Reshaping a nanobody against ribosomal protein bL21

A lone arginine stands on a strand of this site, in company with a hydrophobic patch and an acidic loop. The target is large ribosomal subunit protein bL21 from an Anaerolineales bacterium, and the binder is a nanobody, numbered sequentially along its chain. All structures here are predictions, and effects on binding are computed from them rather than measured.

Target: MKFAIVESGGKQYRAVEGTTIDVDRLAHEVGKKFDFERVLLVADGDTVSVGTPTVSVKVSATVVDHIKGPKVLSFKYRPKKRIRVRGGNRAHYTRLKIESIG

Starting nanobody: QVQLQESGGGLVQAGDSLRLSCTTSGSTFIPYLMGWFRQAPGEEREFGASITSRGRTTYADSVKGRFTISRDNAKNTVYLQMNSLKAEDTAVYYCAAIIYGRGGYDEVNLYWGQGTQVTVSS

Predicted structure:
């Protein structure tokens, strides 16, 4: 199986050609094609390239969509009577299609 | 918090065997992939062997038939049994693990051990 480990937004993701991944939100517009700036590892059957810190193999992706994750309730703790104040957040993701590895 | 600790390296003669171990700590998941890589002086780190959480193994051509990778999930440990060692097997051997992150199967983390020296003399 051919895959790469790519870095985006300080996190690492497993990328397989022809699949989609959801990464932390990027500023790219939907439809934009780009190469990941940092590729940490590429595995292709018996061959593995490992970066120190990165490999020179290109991993290309296309922005498919910008999506929100599940709503996460947040709590604010107040010392008077341990009152909890609830609000909602949703993490923002960018869905990428992995076009090619190498 | 996730740490990989290699052990079992040393100095041996050609034809000898060694067994390397790598124990993973600080993870709540069984690693998706564990593997052994090696780096000879002045060379790039190269793949040796890997094993998936389902037990599928992959070997570099240079070690096929001589090295066997296995894992004991109860001990969070992966092993590399190295038989019929040759001088060209001399390297620092690094354990690596790919572990799913909290963001699901897309997010992963690649962890490396500190390395253990294997030296094979003639």

Each variant is compared with the reference, the best design up to that point.

1. What does E107P do in CDR3? The variant ranks far worse and cannot be placed reliably on the target. Glu107 lies against target Lys11 and Tyr13, between binder residues that hydrogen-bond to the target's backbone. Proline may distort that pairing.

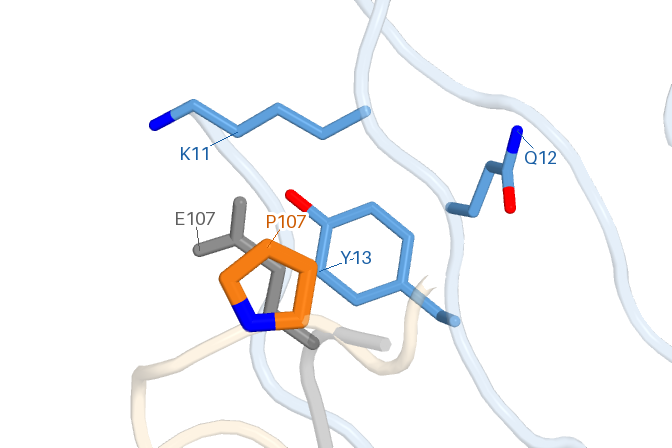
E107P near target Lys11, Gln12 and Tyr13, with the old side chain gray, the new one orange and target residues blue. Throughout, dashed lines are the polar contacts of just the one model drawn; some don't hold up in repeat predictions, and the text doesn't count them.

2. And a nearby proline, Y105P? Predicted affinity rises sharply, and this becomes the reference. Neither residue holds a steady target contact, so direct contacts do not explain the gain. Proline may favor a useful CDR3 shape, and elsewhere the binder's Asp61 no longer sits near the like-charged target Asp46.

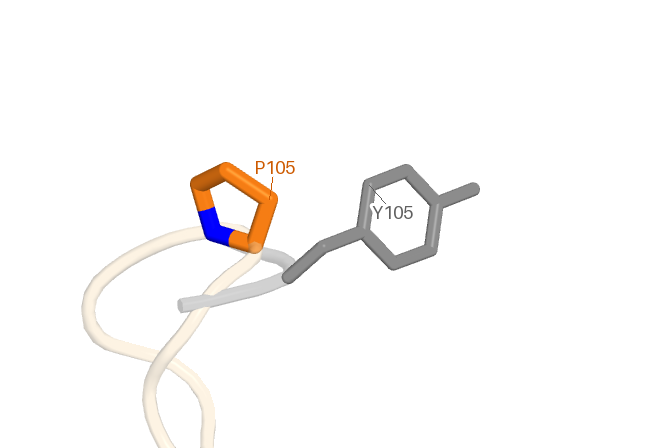
Y105P, with no target residue close enough to draw.

3. How does L110Y fare in CDR3? It ranks much worse, with no dependable docking. Leu110 rests against target Leu41 while its backbone hydrogen-bonds to Gln12. A larger, more polar ring may fit this hydrophobic spot poorly.

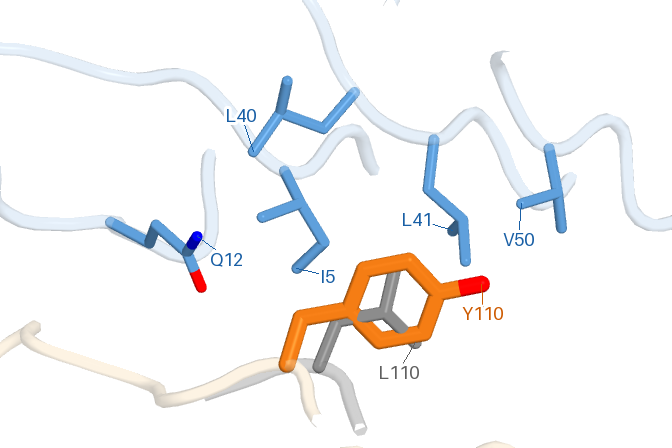
L110Y near target Ile5, Gln12, Leu40, Leu41 and Val50.

4. What happens when CDR3 takes V108A? The replacement is predicted to improve binding and is kept. Alanine gives up valine's contacts with target Ile5 and Tyr13, but retains the backbone hydrogen bond with Gln12 and still touches Arg14. The binder's Ile98 now reaches target Leu41, suggesting that a small side chain lets the loop settle closer.

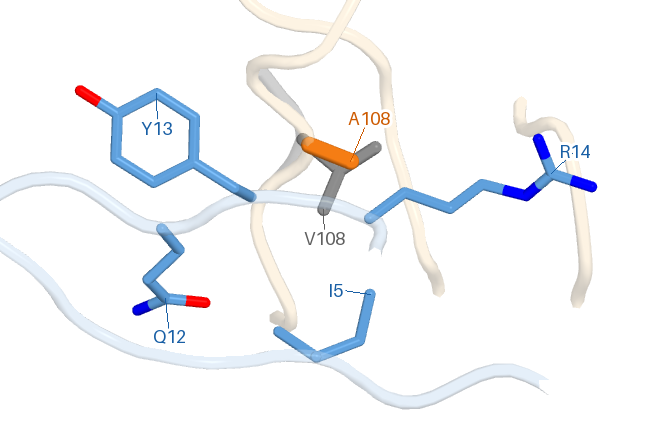
V108A near target Ile5, Gln12, Tyr13 and Arg14.

5. What does G104H bring to CDR3? Predicted affinity is about unchanged, so the reference stays. Glycine has no steady partner, whereas histidine meets target Tyr13, Asp22 and Tyr93 and hydrogen-bonds to the Asp22 backbone. Added contacts need not bring a gain.

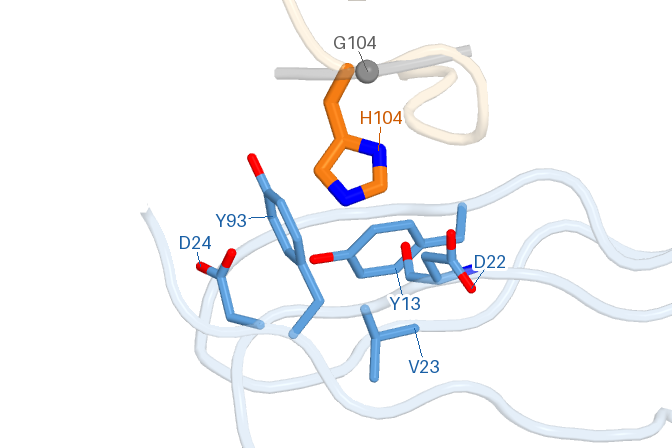
G104H near target Tyr13, Asp22 and Tyr93.

6. How do T58R, E107S, A108T and L110F fare together? They are expected to hurt badly, and the modelled complex becomes uncertain. In the reference, CDR2's Thr58 touches target Asp46, Glu107 grazes the Lys11 strand, Ala108 pairs with Gln12, and Leu110 contacts Leu40 and Leu41. No single replacement can be blamed.

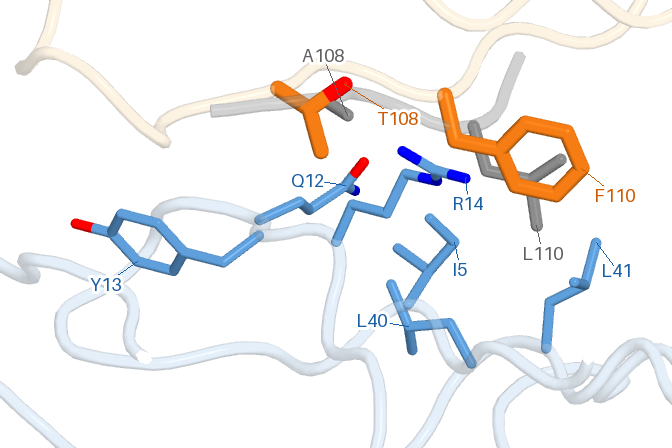
A108T and L110F near target Gln12, Arg14, Leu40 and Leu41.

7. What about Y32E in CDR1? Predicted affinity falls. Tyr32 lies against target Arg14 and hydrogen-bonds to it. Glutamate offers an opposite charge yet finds no steady contact, and the binder's Ile98 loses target Leu41. Charge alone apparently cannot replace the ring's reach and surface.

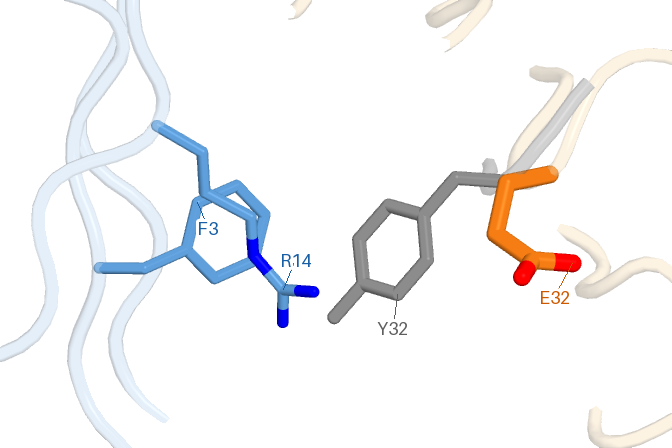
Y32E near target Phe3 and Arg14.

8. What follows from Y59D, D106S, A108P and L110G? The variant ranks far worse, and its placement is unreliable. CDR2's Tyr59 only brushes target Asp46, but Asp106, Ala108 and Leu110 make backbone hydrogen bonds with target Arg14 or Gln12. Proline lacks an amide hydrogen and glycine a side chain, so either could weaken this stretch, though neither is isolated.

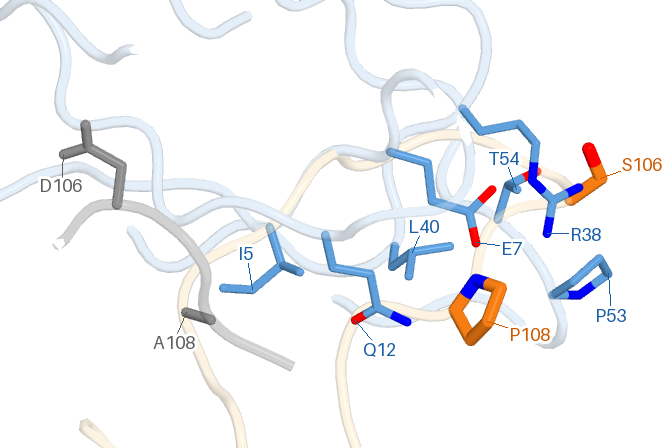
D106S and A108P, laid onto the earlier design's pose, with target Ile5, Gln12 and Leu40 among the residues drawn.

9. What does A108F do? It is predicted to impair binding. Phenylalanine keeps alanine's contacts with target Gln12 and Arg14 and adds Tyr13. The binder's Gly103 gains a hydrogen bond to target Lys11, and Pro105 meets target Asp22 and Tyr93, but Asp106 loses its backbone bond with Arg14. The bulk seems to shift CDR3 out of its pairing.

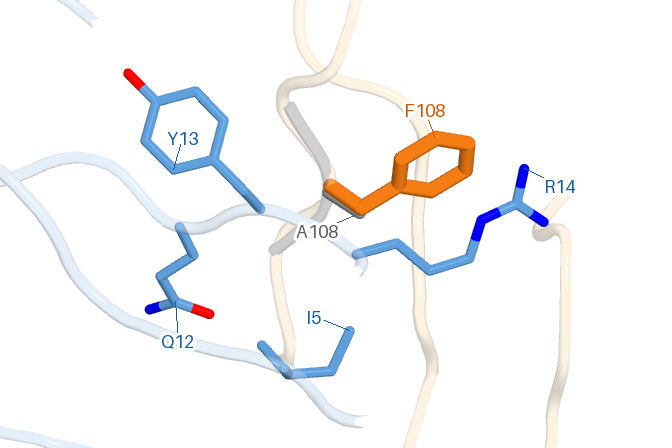
A108F near target Ile5, Gln12, Tyr13 and Arg14.

10. How does Y32V compare? Predicted affinity decreases steeply. Valine keeps neither the tyrosine's hydrogen bond nor its packing with target Arg14, and the binder's Arg45 and Ile98 lose target Thr52 and Leu41, respectively. Like glutamate, valine seems a poor stand-in for the long ring with its hydroxyl.

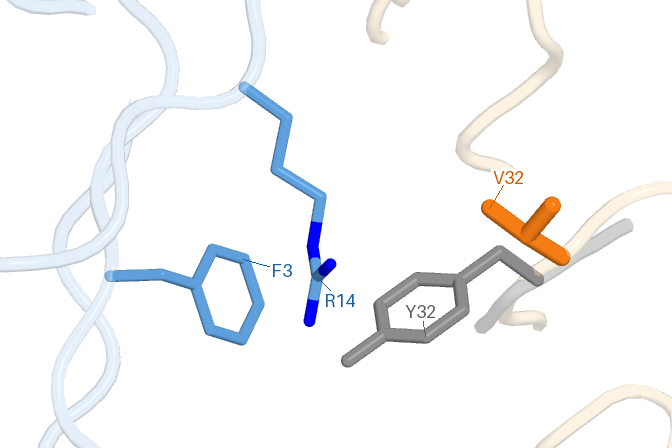
Y32V near target Phe3 and Arg14.

11. What comes of removing a CDR3 hydroxyl with Y100F? The variant ranks worse. Tyr100 only skims target Arg14, while phenylalanine settles against Phe3 and Arg14, and the binder's Ala108 gains target Tyr13. However, Tyr32 stops resting on Arg14, so the new ring may be competing with a more useful one.

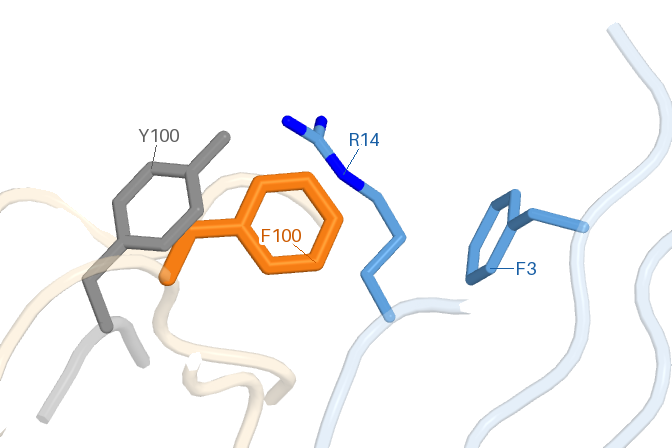
Y100F near target Phe3 and Arg14.

12. What of Y32F, T58E, I98L and L110R combined? They are predicted to impair binding severely, leaving no trustworthy arrangement. Phe32 lacks the hydroxyl for target Arg14, Glu58 puts an acid where threonine meets Asp46, Leu98 reshapes CDR3's contact with Phe3, Ile5 and Leu41, and Arg110 brings charge where leucine meets Leu40 and Leu41. Any of these could contribute.

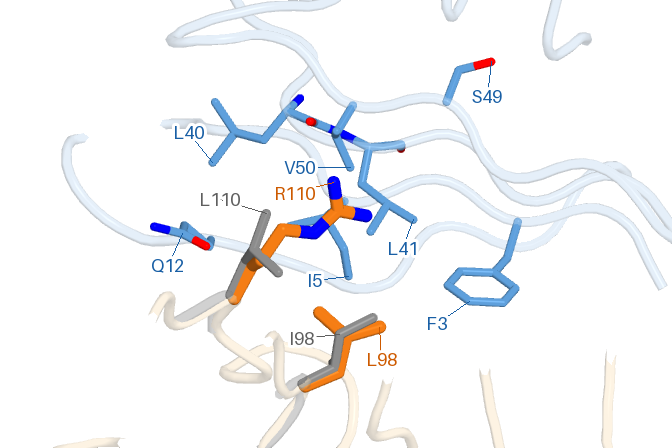
L110R and I98L, laid onto the earlier design's pose, near target Phe3, Ile5, Leu40 and Leu41.

13. Asp106 sits near the like-charged target Asp22, so what does D106Q do? Predicted affinity decreases. Glutamine removes the like charge, preserves the contacts with target Arg14, Ile21 and the Asp22 backbone, and adds a hydrogen bond to the Thr20 backbone. These contacts do not explain the loss.

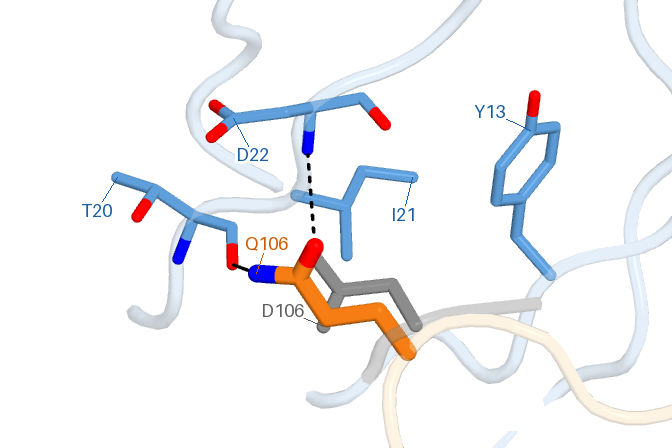
D106Q near target Thr20, Ile21 and Asp22.

14. Does L33I matter in CDR1? It ranks about level, and the reference stands. Isoleucine makes firmer contact with target Phe3 than leucine does, while the binder's Ile98 loses target Leu41. The two changes may cancel.

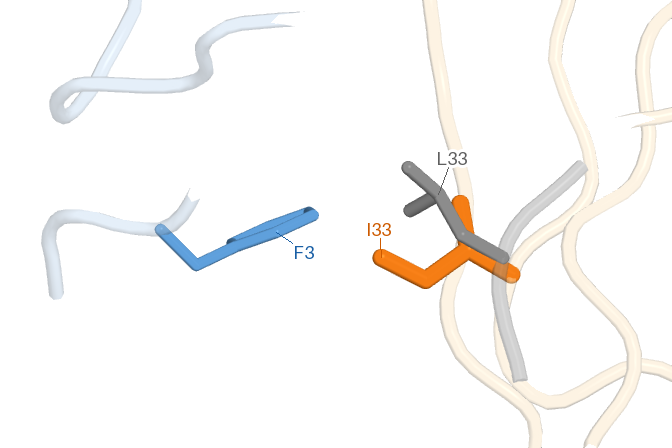
L33I beside target Phe3.

15. What does T58K do beside the acidic loop? Predicted affinity hardly moves, and the replacement is not kept. Threonine leans on target Asp46, whereas lysine hydrogen-bonds to the Gly45 backbone and forms no salt bridge. One modest contact seems to replace another.

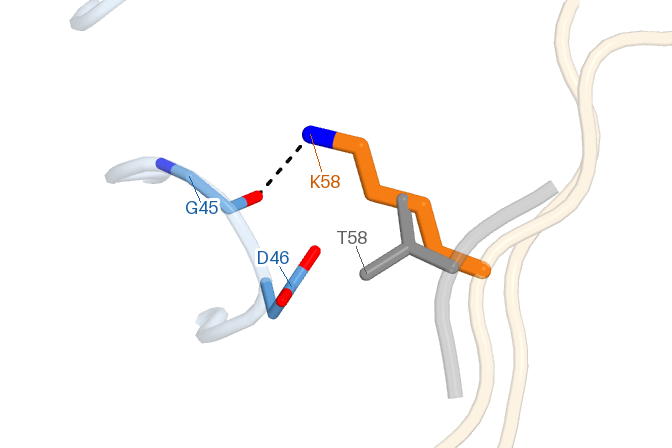
T58K near target Gly45 and Asp46.

16. How do L33W, T58N, G104H and N109S do as a set? Predicted affinity increases, making this the reference. Trp33 spans target Phe3, Leu41 and Val48, where leucine only grazed Phe3. Asn58 hydrogen-bonds to target Asp46 and the Gly45 backbone, and the binder's Tyr59 adds a backbone bond to Asp46. His104 again meets target Tyr13, Asp22 and Tyr93, while CDR3's Ser109 touches Gln12 as asparagine did. G104H was neutral alone, and the credit cannot be assigned to one replacement.

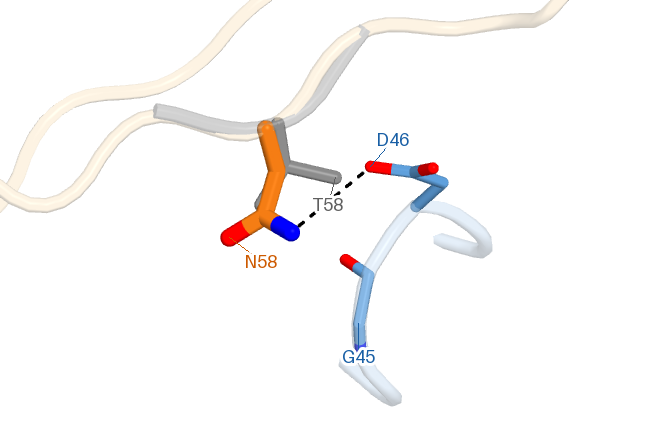
T58N near target Gly45 and Asp46.

17. Where do N58A, I98L, D106F and S109Q lead? The variant ranks worse. Ala58 forfeits the hydrogen bonds to target Gly45 and Asp46, Leu98 misses Leu41, and Phe106 loses the backbone bonds to Arg14 and Asp22, while Gln109 still touches Gln12. The binder's Tyr32 also loses target Phe3 and its bond to Arg14. The cost may be spread across these losses.

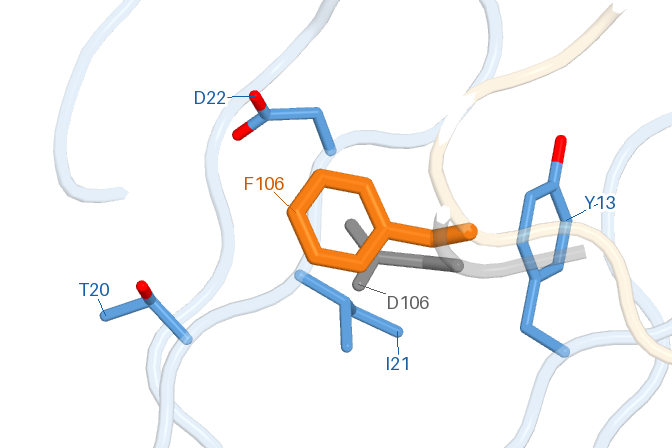
D106F near target Tyr13, Thr20, Ile21 and Asp22.

18. What about Y32W, N58R, E107S and L110S? They are expected to hurt greatly, and no binding mode is modelled with confidence. The replaced residues contact target Phe3 and Arg14 (Tyr32), the acidic loop (Asn58), Lys11 and Tyr13 (Glu107), and Gln12 and Leu41 (Leu110). Every variant replacing Leu110 docks unreliably, though only L110Y isolates that position.

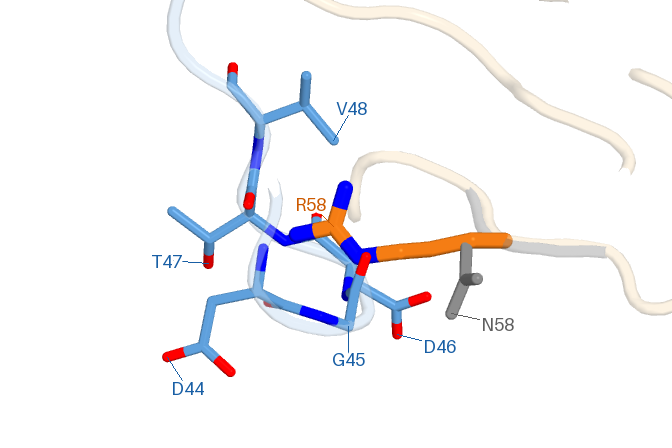
N58R, laid onto the earlier design's pose, near target Asp44, Gly45 and Asp46.

The best design is variant 16, which carries L33W, T58N, G104H, Y105P, V108A and N109S. It ranks far better than the start, and its predicted interface is confident.

Final nanobody: QVQLQESGGGLVQAGDSLRLSCTTSGSTFIPYWMGWFRQAPGEEREFGASITSRGRTNYADSVKGRFTISRDNAKNTVYLQMNSLKAEDTAVYYCAAIIYGRGHPDEASLYWGQGTQVTVSS

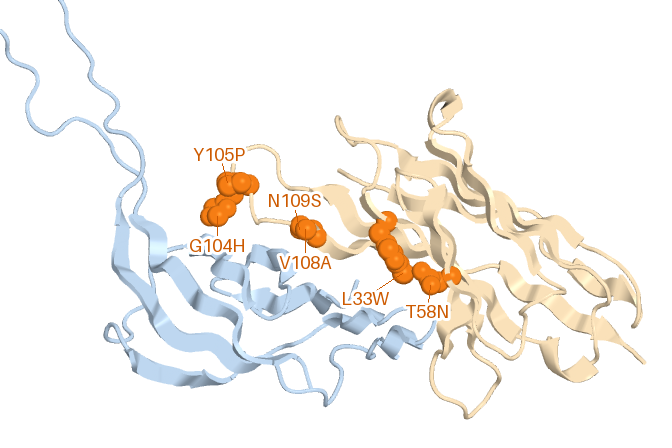
The whole final complex, with the target pale blue, the binder pale orange and side chains that differ from the start as orange spheres.

What does this target want? The predictions favor a CDR3 whose backbone pairs with target Gln12 and Arg14, with proline at binder position 105, aspartate at 106, glutamate at 107, a small alanine at 108 and leucine at 110. They favor tyrosine at binder position 32 to lie against and hydrogen-bond to Arg14, with tyrosine retained at 100.

In the best model, the binder's Trp33 and Ile98 cover the target's hydrophobic patch around Phe3 and Leu41, and framework Phe37, Phe47 and Trp112 cover target Val48 and Val50. The binder's Asn58 and Lys64 supply hydrogen bonds and a salt bridge to the Asp46 loop, though Trp33 and Asn58 are supported only as part of a group.

The predictions argue against proline at 107, bulk at 108, tyrosine at 110, and glutamate or valine at 32. They also warn that neither extra contacts nor seemingly better charges guarantee a gain.